Client: I have two sequences to work from.
Target, a RelE/ParE family toxin of a type II toxin-antitoxin system, from Sulfurimonas: MSFISKDSKNRALNFKSQLDNKINNLVGFPYKFKQSENHSDVNVRDMTFKGYTVTYLVENENDRISILDIYKWIDK
Starting binder, an antibody Fv with VH and VL: VH: EVQLVESGGGLVQPGGSLRLSCATSGFTLSDKHMSWVRQPPGKALEWLGFIRSKFNGETTEYSASVKGRFSISRDNSQSILYLQMNTLRAEDSATYYCARYRLMYGHLDYWGQGTSVTVSS VL: DIVMTQSPSSLAVSAGEKVTMSCKSSQSLQEPGYDRNFLAWYQQKPGQSPKLLIYWASNRYSGVPDRFTGSGSGTDFTLTINGVQAEDLAVYYCKQGVGPSTFGGGTKLELK

In silico complex, binder last:
């Protein structure tokens, strides 16, 4: 959040809205994106979104998909 | 025990509206994705739409046959799922089922008994 | 929309026989890079609501007898009943779970 829109609330809200929509749409095909190389759990996946890597978890028992991390390669 | 009980069906004139309810128990409704499915007498099942869990935004999707006329909503505090049906047509006559989606199964695991809707003049 | 085509529309067999029915989709139901297909089979007995039999093309739902076997991948799927019993009298539906869900037209199983 801070690295995108330190001075712009509207840009941060739009980014969050688009990202939430993208994540929510994965409910129907949660393994669309590859397993995260940084995790041994097959349910931890990496999606590319607007130049960011978004790491998400497929929570089968809880029937939800959740965001674990968001980063740019340069910012790590 | 998971239970889904539909109600609110009946006879309605073409162009009319009707709201169906699905009382849920045995699970927390806000945690689940839910669907409506219908079956005209003697015909195949037809998926109508889907509402996502609260955690995943409660967004909805609809089949092309009902988009713009039907809407899915829920009252998580009372554990009731709704189907609002507007601009009803004769071809909307069917038994209407609510069903629960499970991510682990990728499909609908529990169905209610259904409620009958007849659209006729 | 993904079109699901089931065949045959009906069949009649004697108890104890093997039954095979087909479900074909207009688009692949396979998860890219994985051997997982978003296809389910449902059983609907007369006067009852549907019940889940098979998920992910080949996994039996809890309590489903092992005489029910799902197979196939991509666009071609099969439900097999090895040794049909009287309680298997039903209509069987396939359903895809990739896009806005769609069901096949059903296969009605009758016993002679």
């Amino acid at each position: 959040m801070s690295f995108i829109s330190k001075d712009s609330k509207n840009r941060a809200l739009n980014f969050k809205s688009q990202l939430d929509n993208k994540i929510n749409n994965l409910v129907g095909f949660p393994y669309k994106f590859k397993q995260s190389e940084n995790h041994s759990d097959v349910n931890v996946r990496d999606m590319t979104f607007k130049g960011y890597t978004v790491t998400y978890l497929v929570e089968n028992e809880n029937d939800r998909i959740s965001i674990l991390d968001i980063y740019k390669w340069i910012d790590k | 025990e998971v239970q889904l009980v539909e109600s609110g069906g009946g006879l309605v004139q073409p162009g009319g509206s009707l709201r169906l309810s699905c009382a849920t128990s045995g699970f927390t409704l806000s945690d689940k994705h839910m669907s409506w499915v219908r079956q005209p007498p003697g015909k195949a099942l037809e998926w109508l739409g889907f509402i996502r869990s609260k955690f995943n935004g409660e967004t909805t999707e609809y089949s092309a046959s009902v988009k713009g006329r039907f809407s899915i909503s829920r009252d998580n505090s009372q554990s009731i799922l709704y189907l609002q049906m507007n601009t009803l047509r004769a071809e909307d006559s069917a038994t209407y089922y609510c069903a629960r989606y499970r991510l682990m199964y990728g499909h609908l695991d529990y169905w209610g008994q259904g409620t009958s809707v007849t659209v006729s003049s | 929309d993904i079109v699901m085509t089931q065949s045959p529309s009906s069949l009649a067999v004697s108890a104890g026989e093997k039954v095979t029915m087909s479900c074909k989709s207009s688009q692949s139901l396979q998860e890219p890079g994985y051997d997982r297909n978003f296809l389910a089979w449902y059983q609907q007995k007369p006067g009852q609501s549907p019940k889940l039999l098979i998920y992910w093309a080949s996994n039996r739902y809890s309590g489903v007898p092992d005489r029910f076997t799902g197979s196939g991948s991509g666009t071609d799927f099969t439900l097999t009943i090895n040794g049909v019993q009287a309680e298997d009298l039903a209509v069987y539906y396939c359903k895809q779970g990739v896009g806005p869900s769609t069901f096949g037209g059903g296969t009605k199983l009758e016993l002679k």
Where does this antibody sit on the toxin?

Consultant: Structures and binding outcomes alike are computed here, not measured, so whether any design truly binds is unknown. Residues are numbered sequentially along each chain. The modelled site joins a helix around the target's Asn24 to Gly28, a loop from Phe29 to Tyr31, and a strand from Asp63 to Ser66. VH does most of the work. Its Lys32 and Arg102 form salt bridges with the target's Asp63, Phe55 lies on Arg64 and Ser66, and Asn56 hydrogen-bonds to Asn24. VL adds Arg36 against Tyr31.

Client: Step 1 pairs VH p.Phe55Arg in CDR-H2 with VH p.Met104Lys in CDR-H3. Does the variant gain or lose affinity for the target?

Consultant: It is predicted to lose affinity, by a wide margin, so the start remains the running best. Phe55 covers the target's Arg64 and Ser66, and Met104 rests on Asn60. The variant has no reliable modelled placement, so its new contacts can't be read. One plausible inference is that Arg55 brings positive charge towards Arg64, but the two mutations aren't separated.

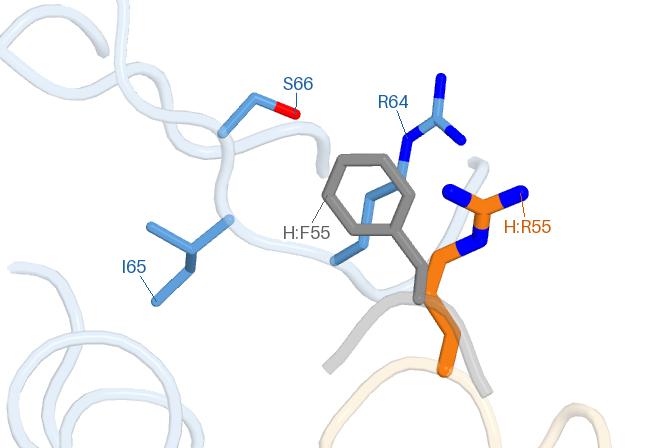
VH p.Phe55Arg near the target's Arg64, Ile65 and Ser66, with the old side chain gray, the new one orange and target residues blue. In every panel, a dashed line is a polar contact in that particular model; the text counts only contacts that most of the models share.

Client: Step 2 is a single mutation in CDR-L1, VL p.Glu31Pro. What outcome for binding do you anticipate?

Consultant: A large predicted decline; the start stays in place. Glu31 makes only slight contact with the target's Tyr31, and the model can't place the proline variant with confidence. So small a lost contact doesn't explain so large a drop.

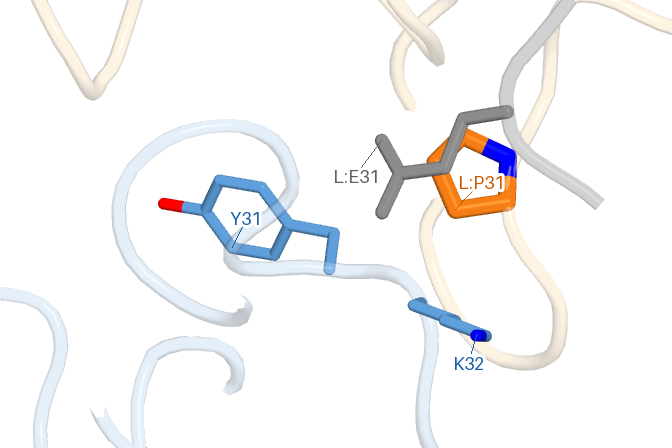
VL p.Glu31Pro near the target's Tyr31 and Lys32.

Client: Step 3 combines VH p.Phe55Glu with VL p.Glu31Pro. Is it a weaker or a stronger binder than the running best?

Consultant: Much weaker, most likely, on the predictions, and the start is kept. Glu55 replaces the aromatic ring over Arg64 and Ser66 with a smaller, acidic side chain. Opposite charge might seem helpful beside Arg64, yet no trustworthy pose shows such a pairing. Since p.Glu31Pro alone already has a poor forecast, this step can't tell us what Glu55 does.

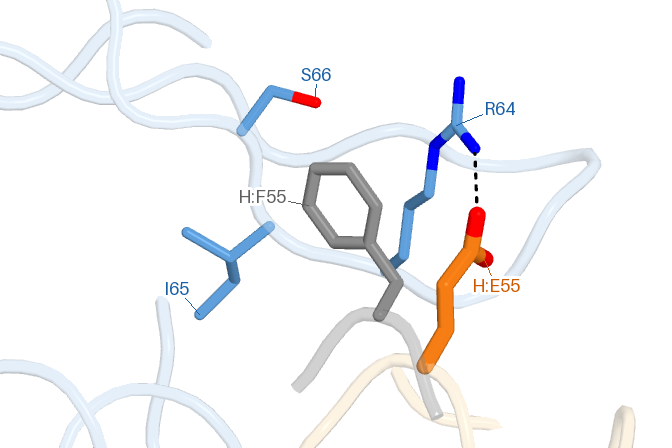
VH p.Phe55Glu near the target's Arg64, Ile65 and Ser66.

Client: Step 4 takes VH p.Arg52Lys in CDR-H2 together with VH p.Arg102Tyr in CDR-H3. Does affinity go up or down?

Consultant: Down, and far down, according to the prediction; the start holds. The Arg52 side chain hydrogen-bonds to the backbone of the target's Asn24, while Arg102 has a salt bridge with Asp63. Tyrosine has no positive charge to keep that salt bridge, which may contribute. The variant's own interface isn't resolved confidently, and the mutations' effects can't be divided.

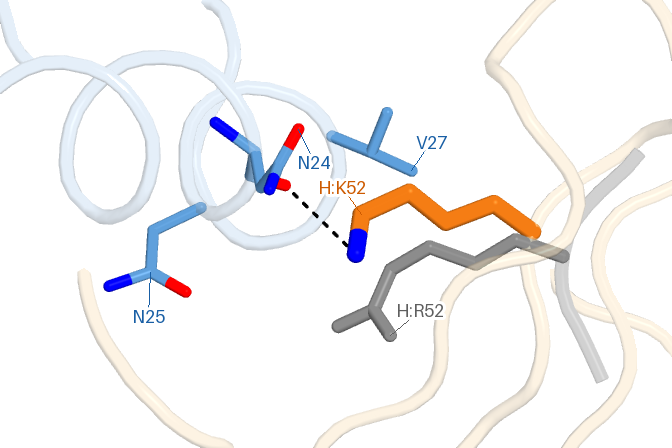
VH p.Arg52Lys near the target's Asn24, Asn25 and Val27.

Client: Step 5 joins VH p.Phe55Trp and VH p.Tyr101Phe, the latter in CDR-H3. What do you expect for binding?

Consultant: A predicted decline, plain rather than drastic, so nothing is carried forward. Trp55 keeps Phe55's packing on Arg64 and Ser66 and adds a hydrogen bond to Ser66. Phe101 packs on Val27 but loses the hydrogen bond that Tyr101 makes to Val27's backbone, because phenylalanine has no hydroxyl. Asn56 also loses packing on Arg64. The missing hydroxyl is a reasonable suspect, not an isolated cause.

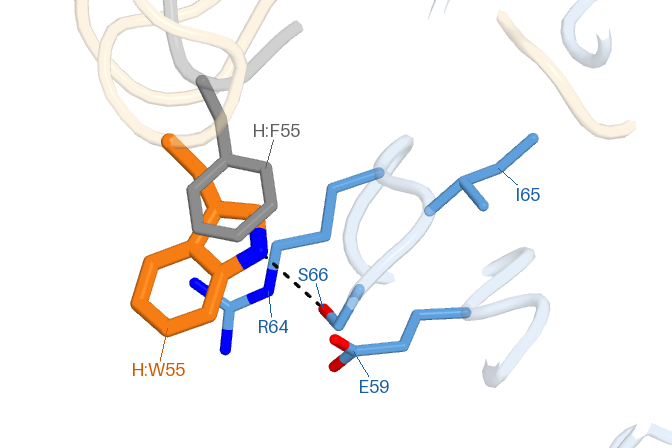
VH p.Phe55Trp near the target's Glu59, Arg64, Ile65 and Ser66.

Client: Step 6 has VH p.Phe50Met in CDR-H2 and VL p.Val98Leu in CDR-L3. Weaker or stronger than the running best?

Consultant: Stronger, most likely, by prediction, and this pair becomes the running best. The altered residues don't show why: Met50 only grazes Val27 and Gly28 where Phe50 packs on Val27, and Leu98 touches Phe29 as lightly as Val98 does. Elsewhere, Arg52 gains a hydrogen bond to Val27's backbone and Thr59 one to Asn25. Tyr101 trades its hydrogen bond for packing on Val27.

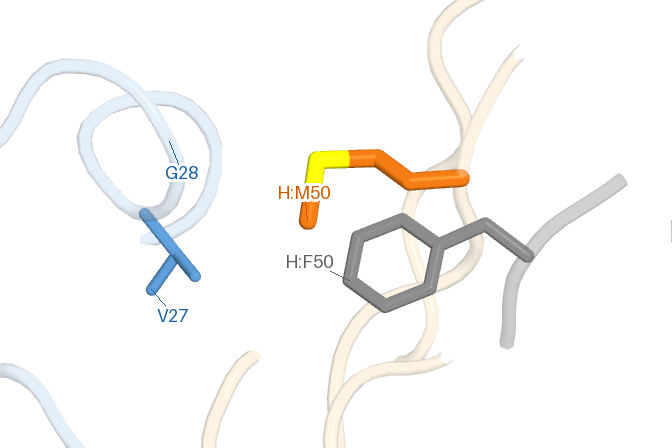
VH p.Phe50Met near the target's Val27 and Gly28.

Client: Step 7 puts VH p.Asn56Tyr beside VH p.Gly57Arg in CDR-H2. Is affinity gained or lost?

Consultant: Lost, heavily, in the prediction; the step 6 design stays. Asn56 hydrogen-bonds to Asn24 through both backbone and side chain, and its side chain also reaches Ile65's backbone. Gly57 lies near Asn24 with little contact. Tyrosine and arginine are both much bulkier, so crowding is a fair inference, but the model offers no dependable pose to confirm it.

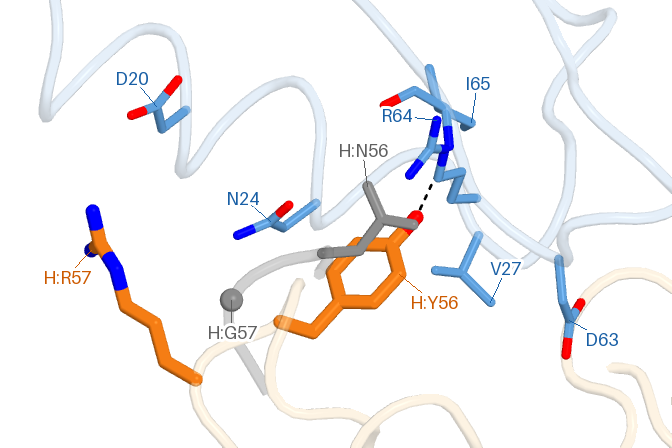
VH p.Asn56Tyr and p.Gly57Arg near the target's Asn24, Val27, Arg64 and Ile65.

Client: Step 8 is VL p.Gly99Glu alone, in CDR-L3. What outcome do you anticipate?

Consultant: An improvement, on the prediction, so Glu99 joins the running best. Gly99 scarcely meets the target's Phe29, whereas Glu99 packs on it. VH Tyr101 gives up packing on Gly28. The likely benefit is simple size: glycine has no side chain to cover Phe29.

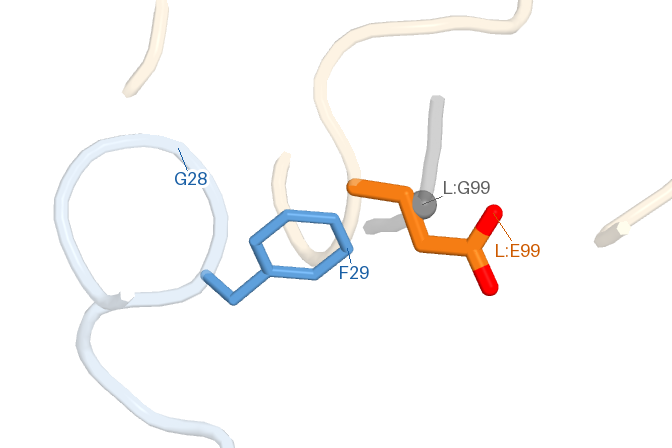
VL p.Gly99Glu near the target's Gly28 and Phe29.

Client: Step 9 places VH p.Phe55Arg and VH p.Met104Lys on this newer background. Does the variant bind more weakly or more strongly?

Consultant: Far more weakly, most likely, in the model's view; the step 8 design remains. This time the contacts are readable. Lys104 keeps Asn60 and gains a salt bridge with Glu61, but Arg55 sits close to Arg64, like charge near like, and no longer packs on Ser66. Asn56 loses its packing on Arg64 and its hydrogen bond to Ile65's backbone. Charge repulsion at 55 probably contributes, and the new salt bridge doesn't rescue the pair.

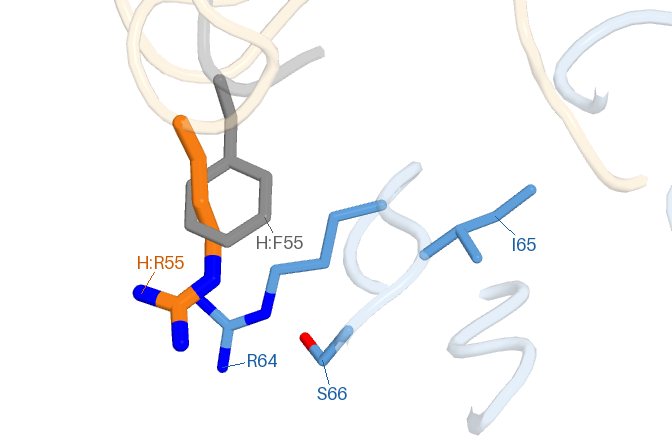
VH p.Phe55Arg on the newer background, near the target's Arg64, Ile65 and Ser66.

Client: Step 10 tests VH p.Phe55Arg with VH p.Gly57Ala. Gain or loss of affinity?

Consultant: A large loss is predicted, and the running best is unchanged. Arg55 again lies near Arg64, though its side chain now hydrogen-bonds to Ile65's backbone. Asn56 loses its own bond there, along with packing on Arg64, and Tyr101 loses Val27. Ala57 touches Asn24 as lightly as Gly57 does. Like charge at 55 again fits, without proving that Ala57 is harmless.

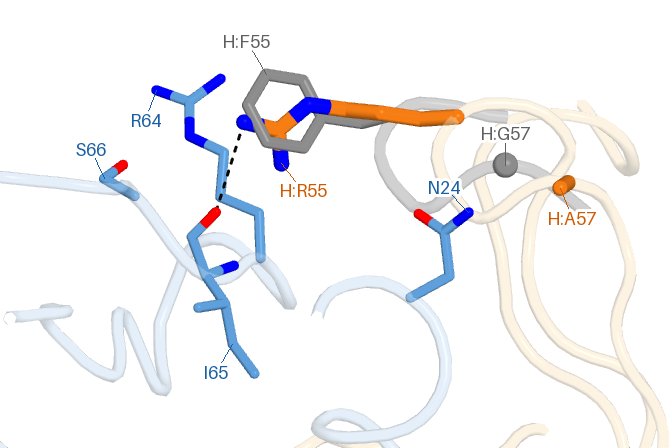
VH p.Phe55Arg and p.Gly57Ala near the target's Asn24, Arg64, Ile65 and Ser66.

Client: Step 11 couples VH p.Asn56Ser with VH p.Leu103Asp in CDR-H3. What do you anticipate?

Consultant: A steep decline, as predicted; the step 8 design is retained. Leu103 packs across Val27, Pro30, Val58, Asp63, Arg64 and Ile65, and its backbone hydrogen-bonds to Asp63. Aspartate swaps that greasy side chain for a negative charge near Asp63, a likely problem. Serine is also shorter than Asn56, and with no confident pose the two can't be weighed separately.

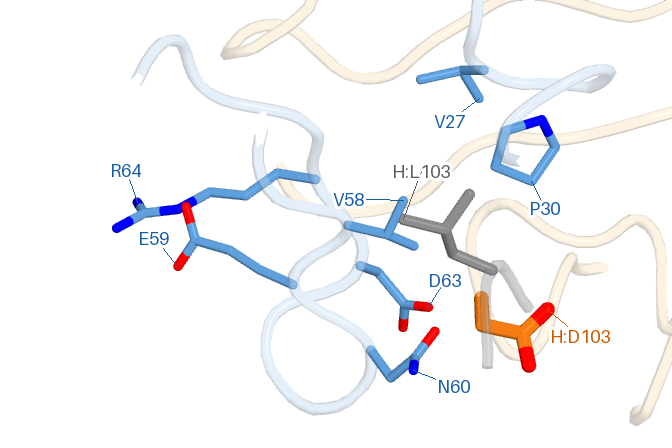
VH p.Leu103Asp laid onto the earlier design's pose, near the target's Val27, Pro30, Val58, Asp63 and Arg64.

Client: Step 12 changes the same loop with VH p.Leu103Thr and VH p.Met104His. Weaker or stronger?

Consultant: Much weaker, most likely, by prediction, so neither mutation is kept. Thr103 holds Val27, Pro30 and the backbone hydrogen bond to Asp63, and adds a side-chain one. It loses packing on Val58, Asp63, Arg64 and Ile65. His104 stays on Asn60 and gains a hydrogen bond to Tyr31. Threonine's smaller, more polar side chain plausibly covers too little, though His104 may share the blame.

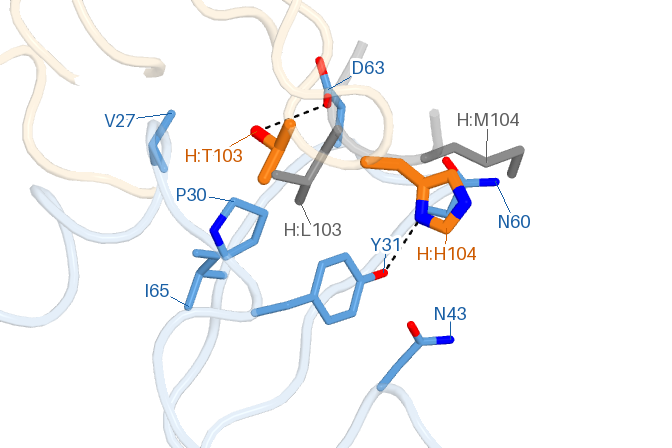
VH p.Leu103Thr and p.Met104His near the target's Val27, Pro30, Tyr31, Asn60 and Asp63.

Client: Step 13 brings VH p.Met50Phe, which restores the starting residue, and VH p.Gly106Met in CDR-H3. Does affinity rise or fall?

Consultant: It is predicted to rise, and this design becomes the running best. Phe50 packs on Val27, which Met50 only brushes. Met106 packs on Pro30 and Tyr31, where Gly106 has no steady contact. In VL, Glu31 now packs on Tyr31 and Glu99 gains a backbone hydrogen bond with Gly28. Added greasy surface is the likely theme, but the pair shares the credit.

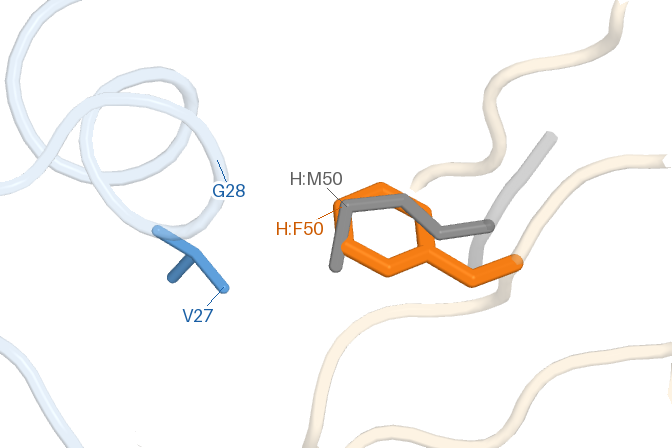
VH p.Met50Phe near the target's Val27 and Gly28.

Client: Step 14 sets VH p.Phe55Arg and VH p.Met104Lys on that design. What outcome do you expect?

Consultant: A large predicted decline; the step 13 design stands. Arg55 packs on Arg64 and hydrogen-bonds to Ser66, but it again brings like charges together. Lys104 again has its salt bridge with Glu61. As before, the forecast suggests these polar gains don't repay what the pair costs.

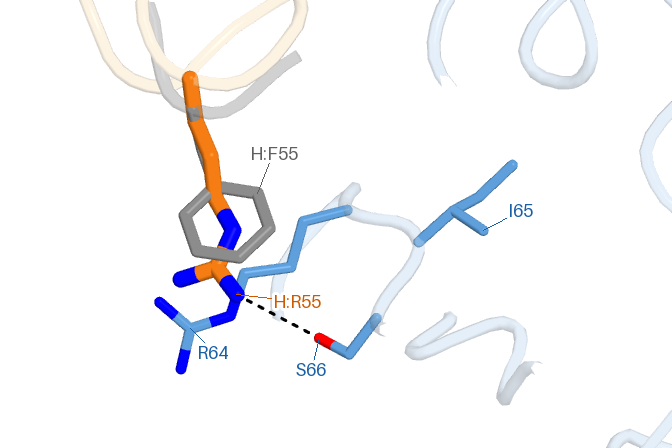
VH p.Phe55Arg on the step 13 design, near the target's Arg64, Ile65 and Ser66.

Client: Step 15 has two VL mutations, p.Pro32Asp in CDR-L1 and p.Gly97Ser in CDR-L3. Is the variant weaker or stronger?

Consultant: Weaker, most likely, on the prediction, though not drastically, and the running best is kept. Neither position gains anything: residue 32 has no steady target contact before or after, and residue 97 only skims Gly28. The losses are next door, where Leu98 gives up Phe29 and Glu99 loses its packing and backbone hydrogen bond at Gly28. The contacts don't show which mutation disturbs them.

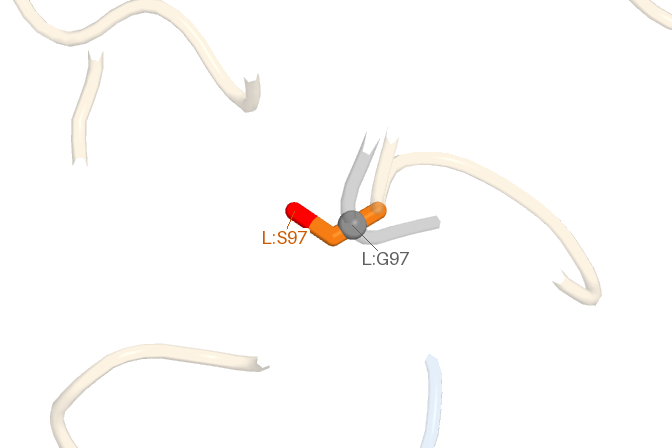
VL p.Gly97Ser, with no target residue close enough to be drawn.

Client: Step 16 returns to VL p.Glu31Pro, now on the step 13 design. Does it gain or lose affinity?

Consultant: It is predicted to lose affinity, a plain loss, so Glu31 stays. Here Glu31 packs on Tyr31 and forms a salt bridge with the target's Arg45. Pro31 keeps the packing but, being uncharged, can't keep the salt bridge, a likely part of the cost. Tyr34 also loses a hydrogen bond to Gln35, and Arg36 its packing on Tyr31.

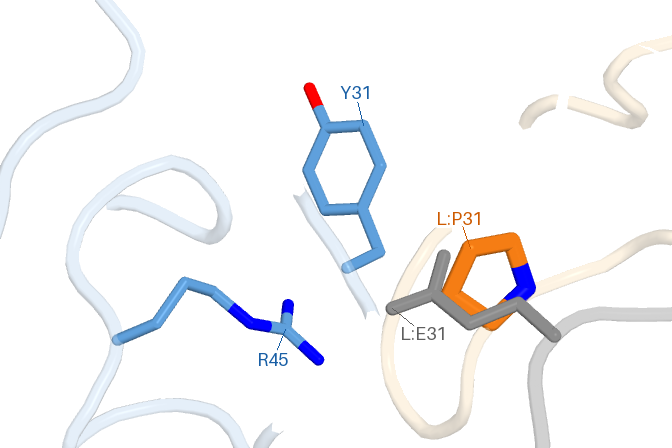
VL p.Glu31Pro near the target's Tyr31 and Arg45.

Client: Which design comes out best overall?

Consultant: The step 13 design, with a large predicted improvement over the start and a modelled interface of moderate confidence. It differs from the start by VH p.Gly106Met, VL p.Val98Leu and VL p.Gly99Glu.
Best design: VH: EVQLVESGGGLVQPGGSLRLSCATSGFTLSDKHMSWVRQPPGKALEWLGFIRSKFNGETTEYSASVKGRFSISRDNSQSILYLQMNTLRAEDSATYYCARYRLMYMHLDYWGQGTSVTVSS VL: DIVMTQSPSSLAVSAGEKVTMSCKSSQSLQEPGYDRNFLAWYQQKPGQSPKLLIYWASNRYSGVPDRFTGSGSGTDFTLTINGVQAEDLAVYYCKQGLEPSTFGGGTKLELK

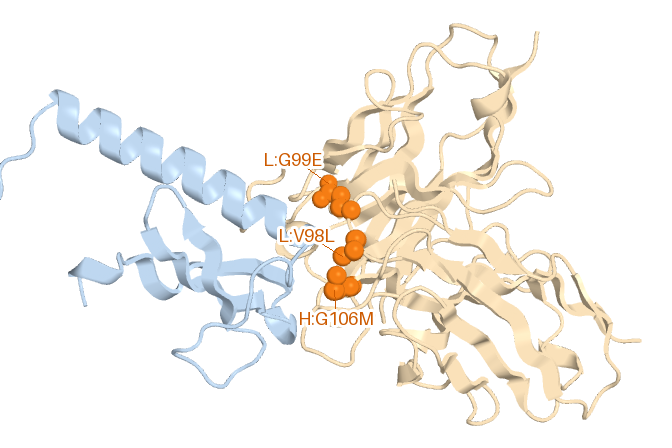
The whole final complex, target pale blue and binder pale orange, with side chains that differ from the start as orange spheres.

Client: So what does this target want from a binder?

Consultant: The predictions favor an uncharged aromatic at VH 55, over Arg64 and Ser66. Arginine there does badly in every pairing, tryptophan less so, and glutamate is never tested cleanly. They favor keeping Asn56 for its hydrogen bonds to Asn24 and Ile65, and a greasy Leu103 over Val27, Pro30 and Val58; the replacements at both fare badly, always alongside a second mutation. Positive charge at VH 32 and 102 suits Asp63, though only 102 is tested, and in a pair.

Around the Phe29 to Tyr31 loop, extra side-chain cover looks useful: VL Glu99 has the clearest support, being tested alone, while VH Met106 and VL Leu98 share their credit. VH 50 accepts either Phe or Met in improved designs. VL Glu31 is worth keeping, since proline alone lowers the forecast on two backgrounds. Above all, avoid placing positive charge against Arg64, and don't count on one new salt bridge or hydrogen bond to make up for lost packing.